The site on this biliverdin-producing heme oxygenase posed a problem of mixed chemistry. Its helices presented aromatic rings, aliphatic side chains and glycines among many arginines and lysines and a small acidic patch. A binder had to cover the nonpolar surface while accommodating the charges around it.

Target sequence: MTHTNFRQVLKAETWADHERVDGLISTLDLSTFEDFVRFLTIHQGCFDSIRGLMPKGSAAWRALDDMVRGIETDLNTLGASAPVPALPNLRTPDALAVDYVIEGSRLGSKVLRRRWMAASDPRVRKADAYFSLPPVPGRWRDVCDQLSAISVPSERAGRIVHDTRMLFSLFYTAASETAAHQHRSVELAS

Starting minibinder, 65 residues: DDFDDYFDYDRPLLERFFRIVEEFERMGLRRLARQAIRLVEYEASNDREMEEVLDELERELRRRR

Predicted starting complex, target first:
């Protein structure tokens, strides 16, 4: 009899939440100035919020700090600023939930990087700090090993599922707020 | 290109992954392309698991052609 692997449970329980976020982010054409700025501001708001909840110096904090600084550098290169998305206050998430969300998107980020690389706009091509951040070798394997060691059922398993859904909801809110601003601007300018 | 030596996967597997995603996109199956990315991301933590997931996705591609 095969033991239930918590990593697979977490994936199954949070799949729909992740799909919603991906659906909204996929509407952005990262080769264009406007959508690239929109992408960066969504992620800046979310990463900054989560970073503020992580123990300073932790692996999650360091990864989020690198991403926030990379985004700040890119927005400065673009000469752009955008309204900060209105984001809810979060309770402090389990560090493994944060690791799952930010380290689990590593291949998706490579796909997005390829789309950004297609940009003909020199402003977009010059803003390469975020997409040039190196991954930490072995980090995802370590996260997977830690998740697989969590007993199902357990209090911590339930907390990680809840926190992962909360983190995806944060990204969904940020992306939805940005989409709402775009619709409003288009309607008003016409 | 000069990016890949710090990833946890063998380079031919990574190139295979990108090819599969691009093929789903070329066929207009954008939702399936996103699902394929998430599946590979969360099912695999090493080359063996990566290869198994990519094999299944290639079977799905053949079913859709």
């Amino acid at each position: 009899m095969t033991h239930t692997n918590f990593r697979q449970v977490l994936k199954a329980e949070t799949w729909a939440d992740h799909e919603r976020v991906d659906g909204l982010i996929s509407t952005l054409d990262l080769s264009t100035f406007e959508d690239f700025v929109r992408f960066l501001t969504i992620h800046q708001g979310c990463f900054d919020s989560i970073r503020g909840l992580m123990p300073k110096g932790s692996a999650a904090w360091r990864a989020l700090d690198d991403m926030v600084r990379g985004i700040e550098t890119d927005l400065n290169t673009l000469g752009a600023s955008a309204p900060v998305p209105a984001l809810p206050n979060l309770r402090t998430p389990d560090a493994l939930a944060v690791d799952y969300v930010i380290e689990g998107s590593r291949l998706g980020s490579k796909v997005l990087r390829r789309r950004w690389m297609a940009a003909s706009d020199p402003r977009v091509r010059k803003a390469d700090a975020y997409f040039s951040l190196p991954p930490v070798p072995g980090r995802w394997r370590d996260v997977c090993d830690q998740l697989s060691a969590i007993s199902v059922p357990s209090e911590r398993a339930g907390r990680i599922v809840h926190d992962t859904r909360m983190l995806f909801s944060l990204f969904y809110t940020a992306a939805s707020e940005t989409a709402a601003h775009q619709h409003r601007s288009v309607e008003l300018a016409s | 290109d000069d990016f890949d030596d710090y990833f946890d996967y063998d380079r031919p597997l990574l190139e295979r992954f990108f090819r599969i995603v691009e093929e789903f996109e070329r066929m207009g199956l954008r939702r399936l392309a996103r699902q394929a990315i998430r599946l590979v991301e969360y099912e695999a933590s090493n080359d063996r698991e990566m290869e198994e997931v990519l094999d299944e996705l290639e079977r799905e591609l053949r079913r859709r052609r």

All structures and binding outcomes here were computed, and none came from an assay. A script chose the swaps and applied them to the best binder so far, called the parent sequence.

## Variant 1: F3W and E43R

Binder loop residue F3 had no steady partner, while E43 in helix 2 formed a salt bridge with target K11. I'd call the pair a loser for predicted binding. W3 settled against a patch including target K110, R113 and P135, but R43 gave up the salt bridge and made only a backbone hydrogen bond to target R7. Placing a positive charge beside K11 may have outweighed the tryptophan's contacts, although the swaps were not separated. Neither was kept.

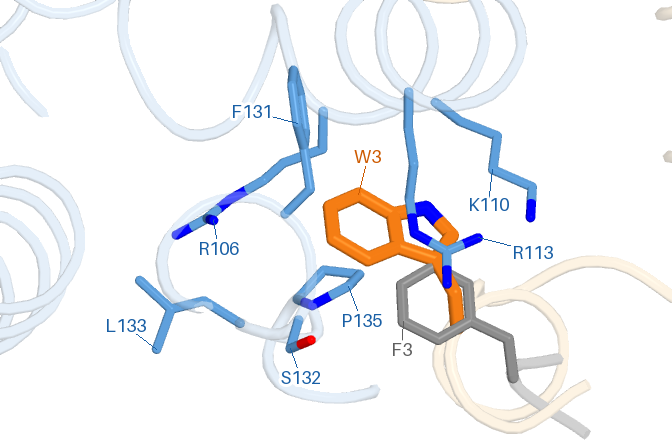
F3W near target K110, R113, F131 and P135, with the old side chain gray, the new one orange and target residues blue. Throughout, dashed lines are the polar contacts of just the one model drawn; the description keeps to bonds found in a majority of the models.

## Variant 2: R38M

In binder helix 2, R38 lay against target W15, H18 and E19 and formed a salt bridge with D22. In terms of predicted binding, R38M was an improvement over the parent sequence. M38 touched all the same residues without the charge pairing. Methionine probably supplied the flexible packing of arginine's stem without the cost of stripping water from a charged group. The swap was carried forward.

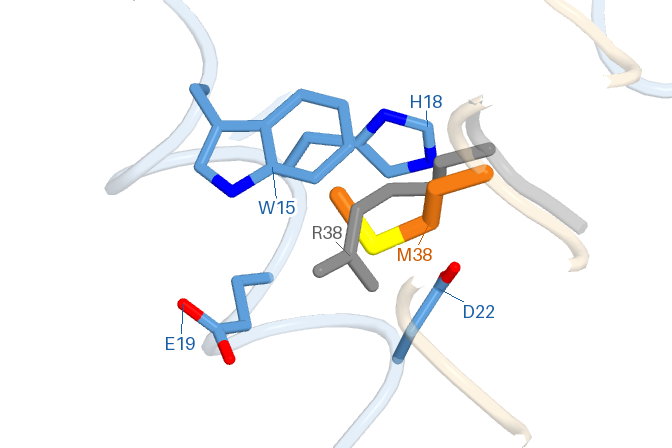
R38M beside target W15, H18, E19 and D22.

## Variant 3: R34Y

Binder R34, a turn earlier in helix 2, rested on target D22 and G23. The computed effect of R34Y on binding was detrimental. Y34 left those residues and touched target S26 instead. A flexible, positive side chain seemed better suited to this acidic edge than a rigid ring, and R34 stayed.

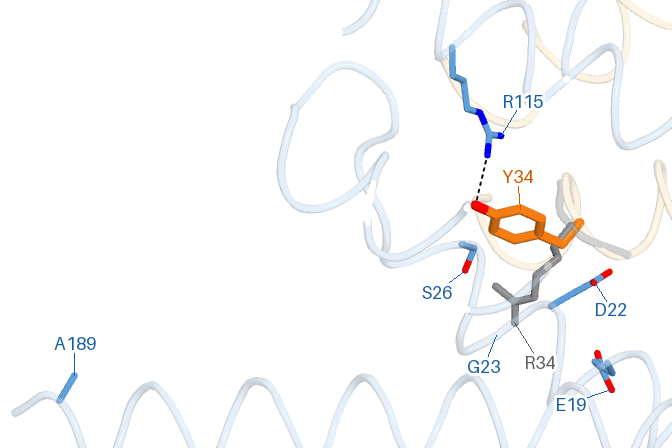
R34Y with target E19, D22, G23 and S26.

## Variant 4: I37W

I37 in binder helix 2 made a nonpolar contact with target V111. For I37W, the predicted outcome was a large loss of affinity. W37 reached both target L107 and V111, but binder F17 lost L107, and the binder's opening loop lost contacts with target R106 and G138. The bulky indole probably crowded its neighbours out of place, so its added contact came at a high price. The swap was dropped.

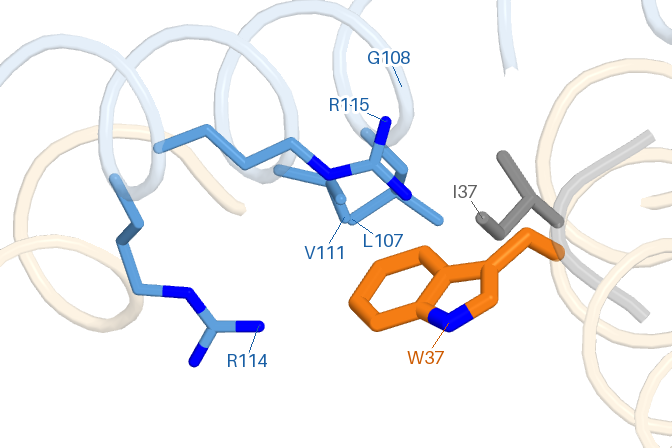
I37W near target L107, G108 and V111.

## Variant 5: F17Y and R31K

F17 in binder helix 1 covered target L107 and V111, and R31 in helix 2 paired with target E19. Incorporating both swaps was predicted to reduce affinity sharply. Y17 kept the same partners, K31 had no steady contact, and the opening loop's contacts rearranged. A hydroxyl in nonpolar surroundings, the missing salt bridge, or both could have been responsible. The parent sequence stood.

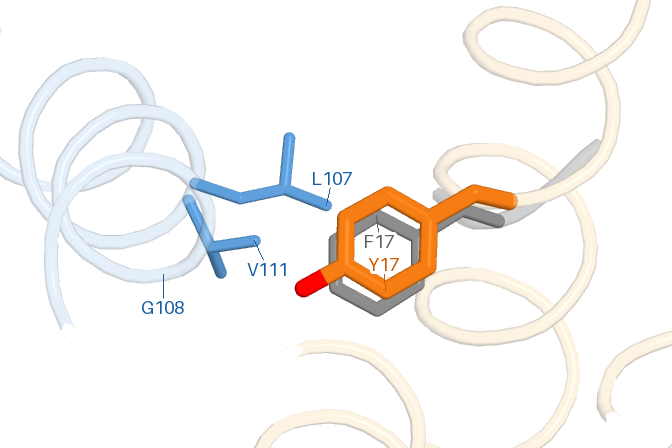
F17Y beside target L107, G108 and V111.

## Variant 6: Y9K and E43R

Binder loop residue Y9 only grazed target L107 and W140, while E43 had its salt bridge to target K11 and a backbone hydrogen bond to R7. Judged against the parent sequence, this variant's modelled hold on the target was looser. The binder shifted, K9 found no lasting partner, and R43 merely brushed R7 and K11. Both variants containing E43R had now fared worse, which cast suspicion on the charge reversal without isolating it. Both swaps were discarded.

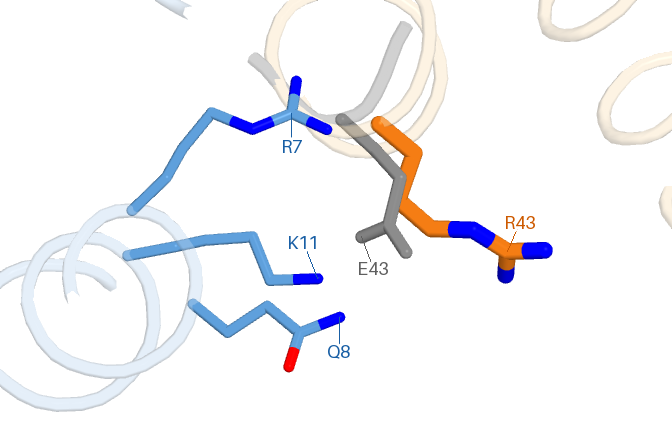
E43R with target R7, Q8 and K11.

## Variant 7: F3L and Y42F

Binder F3 lightly touched target K110. Y42 in binder helix 2 sat among target K11, H18, Y100, G104 and W140, hydrogen bonding to the backbone of Y100 and V101. I'd call this pair a winner for predicted binding. L3 made no steady contact, while F42 kept the ring's packing partners, lost the hydroxyl's bonds and made a backbone hydrogen bond to target R7. In the binder's loop, Y6 took over target R106 and L107 from F7, and D5 paired with target K110. The hydroxyl may not have repaid the cost of its burial, but the loop rearrangement could also have explained the gain. Both swaps were carried forward.

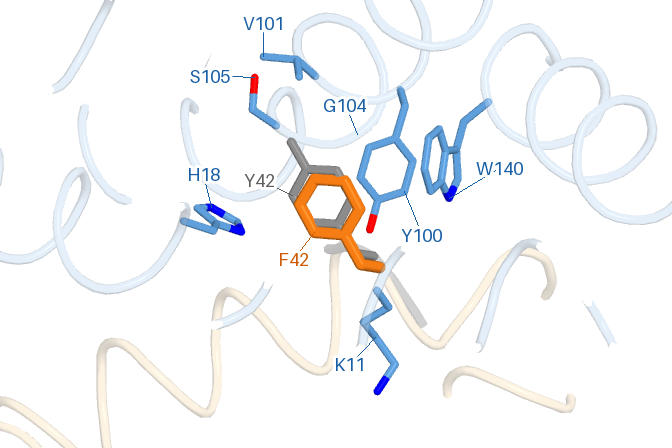
Y42F among target K11, H18, Y100, V101, G104 and W140.

## Variant 8: F18H

F18 in binder helix 1 lay across target K110, V111 and R114. In terms of computed binding, F18H was neither a gain nor a loss relative to the parent sequence. H18 met the same residues, suggesting that a smaller, more polar ring could serve on this partly charged surface. F18 was retained.

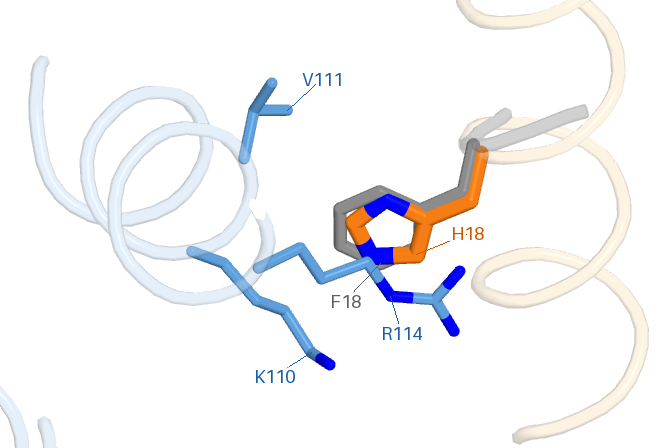
F18H against target K110, V111 and R114.

## Variant 9: Q35H

Q35 in binder helix 2 touched target W15 and hydrogen bonded to E19. The predicted effect of Q35H on binding was neutral. H35 lost the hydrogen bond and only skimmed W15. That bond was probably worth little, as often happens when water can replace a polar partner. The swap was not adopted.

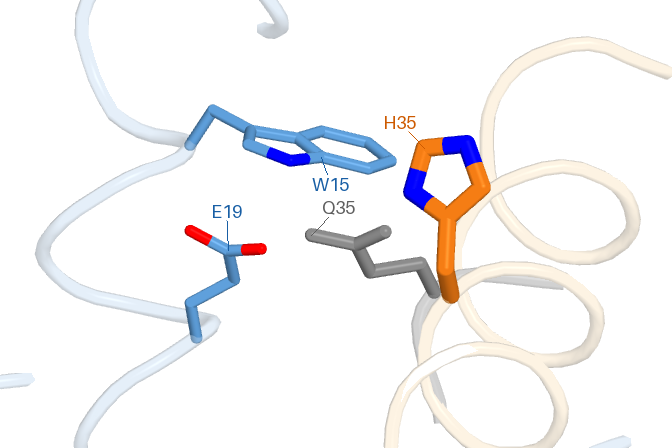
Q35H near target W15 and E19.

## Variant 10: M38H

Binder M38 nestled against target W15, H18 and E19. For M38H, the predicted outcome was a loss of affinity. H38 kept those partners and added a hydrogen bond to target H18. However, binder R31 and Q35 lost their bonds to target E19, which paired with binder R34 instead. Together with the arginine result, this suggested that the position favored flexible, nonpolar packing over polar bonding. M38 stayed.

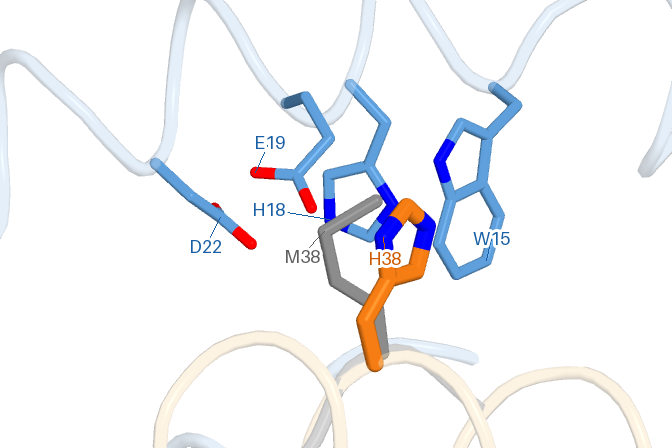
M38H beside target W15, H18, E19 and D22.

## Variant 11: E41G

E41 in binder helix 2 pressed against target G104, S105 and G108, with hydrogen bonds to the G108 backbone and, through its own backbone, to W140. It also lay near the like charge of target D22. Incorporating E41G was predicted to boost affinity. G41 made only glancing contact with G104 and W140, while binder F42 gained target S105 and lost R7 and K11. Removing a confined carboxylate probably relieved repulsion and let the neighbouring ring resettle, enough to offset glycine's usual cost in a helix. The swap was carried forward.

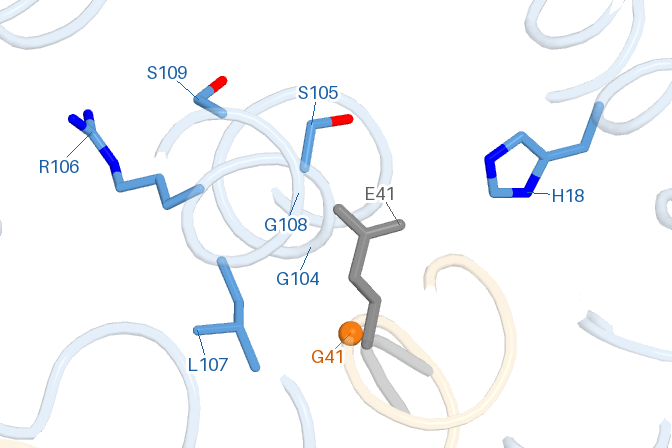
E41G with target H18, G104, S105 and G108.

## Variant 12: D1R

D1, at the binder's amino terminus, had no steady target contact. Judged against the parent sequence, the D1R variant's predicted hold was neither firmer nor looser. R1 also found no partner, and the salt bridge from binder D5 to target K110 disappeared without evident cost. The terminus was probably too mobile for its charge to matter, and D1 remained.

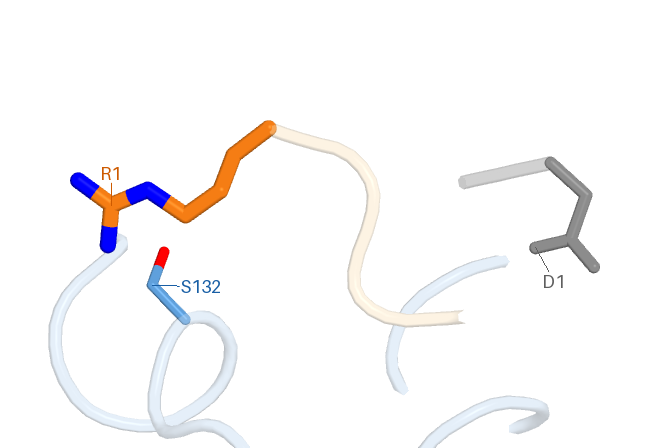
D1R near target S132, with the old binder laid onto the new pose.

## Variant 13: F7P and L14I

Binder loop residue F7 grazed target P135, and L14 in helix 1 just reached target L107. I'd call the pair neutral for predicted binding. P7 rested on target P135 and P137, and I14 made fuller contact with L107. The added contacts did not explain the unchanged outcome. Neither swap was kept.

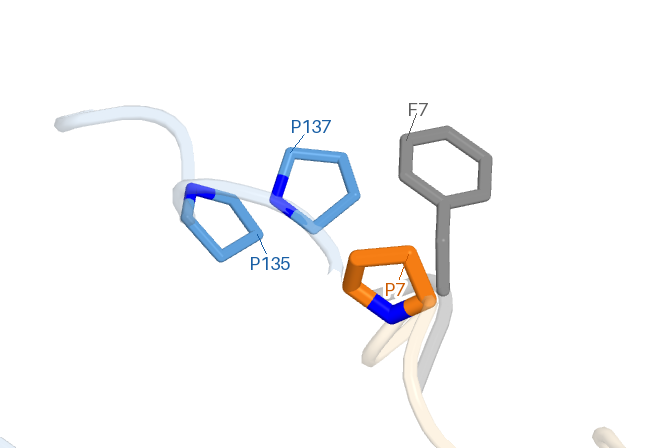
F7P beside target P135 and P137.

## Variant 14: E22Q

E22 in binder helix 1 formed a salt bridge with target R114. In terms of modelled binding, E22Q was level with the parent sequence. Q22 had no persistent contact, so the bridge seemed dispensable, perhaps because water screened it. The parent sequence was unchanged.

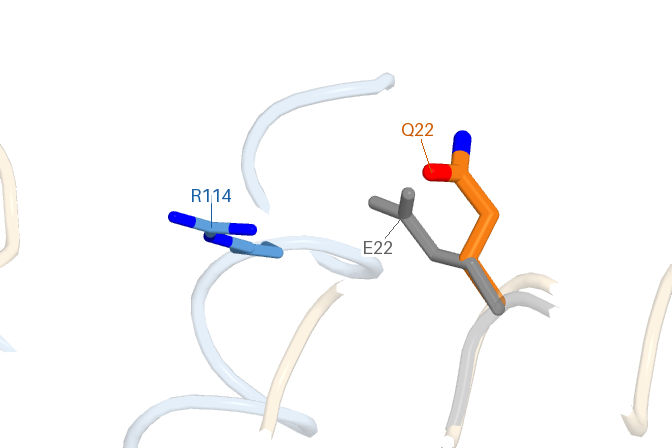
E22Q near target R114.

## Variant 15: F18L and N46T

Binder F18 covered target K110, V111 and R114, while N46, in the loop after helix 2, brushed target R141. The computed effect of the pair on binding was neutral. L18 retained only R114, and T46 leaned more fully on R141. The changes may have cancelled, although the earlier histidine result also suggested that binder position 18 was tolerant. Neither was adopted.

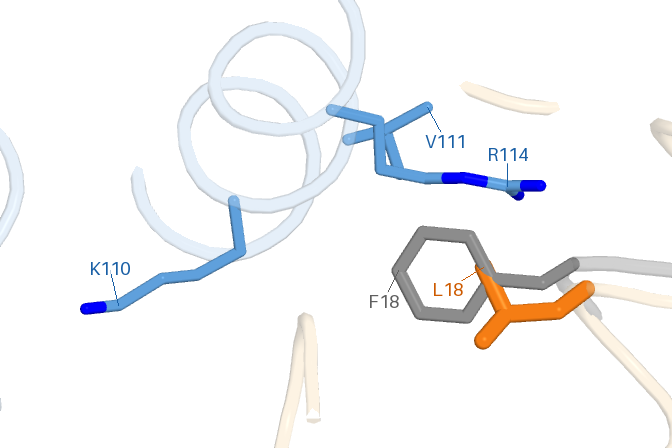
F18L with target K110, V111 and R114.

## Variant 16: D5K

Binder loop residue D5 formed a salt bridge with target K110 and touched P135. For D5K, the predicted outcome was no change in affinity. K5 lost those contacts, but binder D1 picked up salt bridges to target K110 and R113. The acidic loop apparently compensated by offering another carboxylate. D5 was retained.

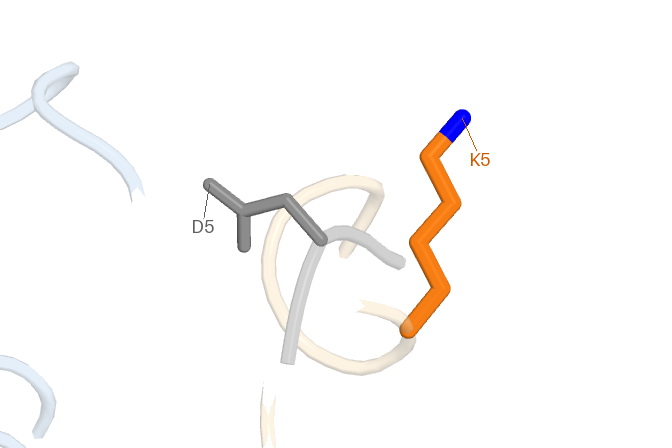
D5K, with the old binder laid onto the new pose and no target residue close enough to be drawn.

## Variant 17: D1E

Binder D1 still lacked a steady partner in the parent sequence. Incorporating D1E was not predicted to alter affinity. E1 likewise made no lasting contact, consistent with a terminus that contributed little. The swap was left out.

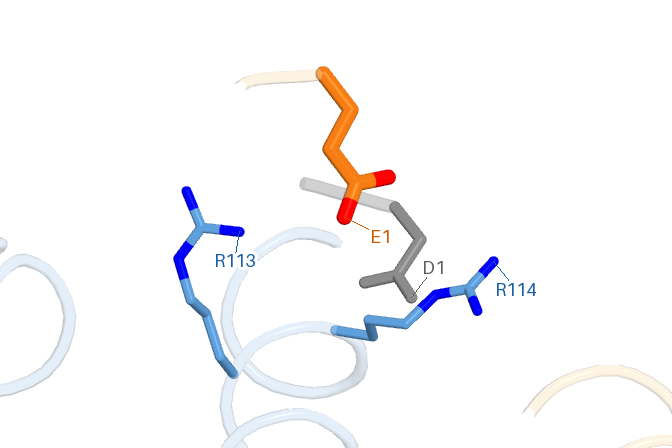
D1E near target R113 and R114, with the old binder laid onto the new pose.

## The design and its interface

The best design overall was variant 11, which carried F3L, R38M, E41G and Y42F. Its predicted binding was far better than that of the starting design, and its interface was modelled with confidence.

Final sequence: DDLDDYFDYDRPLLERFFRIVEEFERMGLRRLARQAIMLVGFEASNDREMEEVLDELERELRRRR

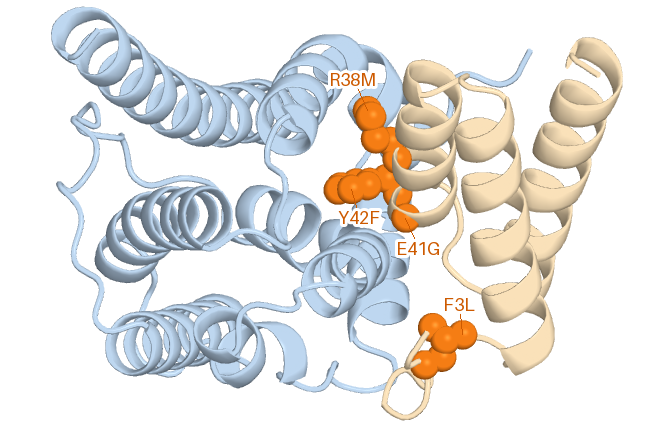
The whole final complex, with the target pale blue, the binder pale orange and the side chains that differ from the start as orange spheres.

The predictions favored an interface built around binder helix 2, with a nonpolar center. Methionine at position 38 suited target W15, H18 and E19 better than arginine or histidine did. Glycine was preferred to glutamate at 41, facing target G104. An aromatic ring at 42 lay against target H18, Y100 and G104, although phenylalanine's advantage was seen only alongside F3L. Binder I37 and F17 covered the nonpolar patch formed by target L107 and V111.

Around that center, the predictions favored keeping complementary charges: binder R34 near target D22 and, less certainly, binder E43 beside target K11. Binder positions 1, 5, 18, 22 and 35 tolerated the swaps tried, even where a salt bridge or hydrogen bond disappeared. The changes to avoid were tryptophan's bulk at binder position 37, tyrosine at 34 and polar side chains at 38, along with the F17Y and R31K combination and probably a positive charge at 43.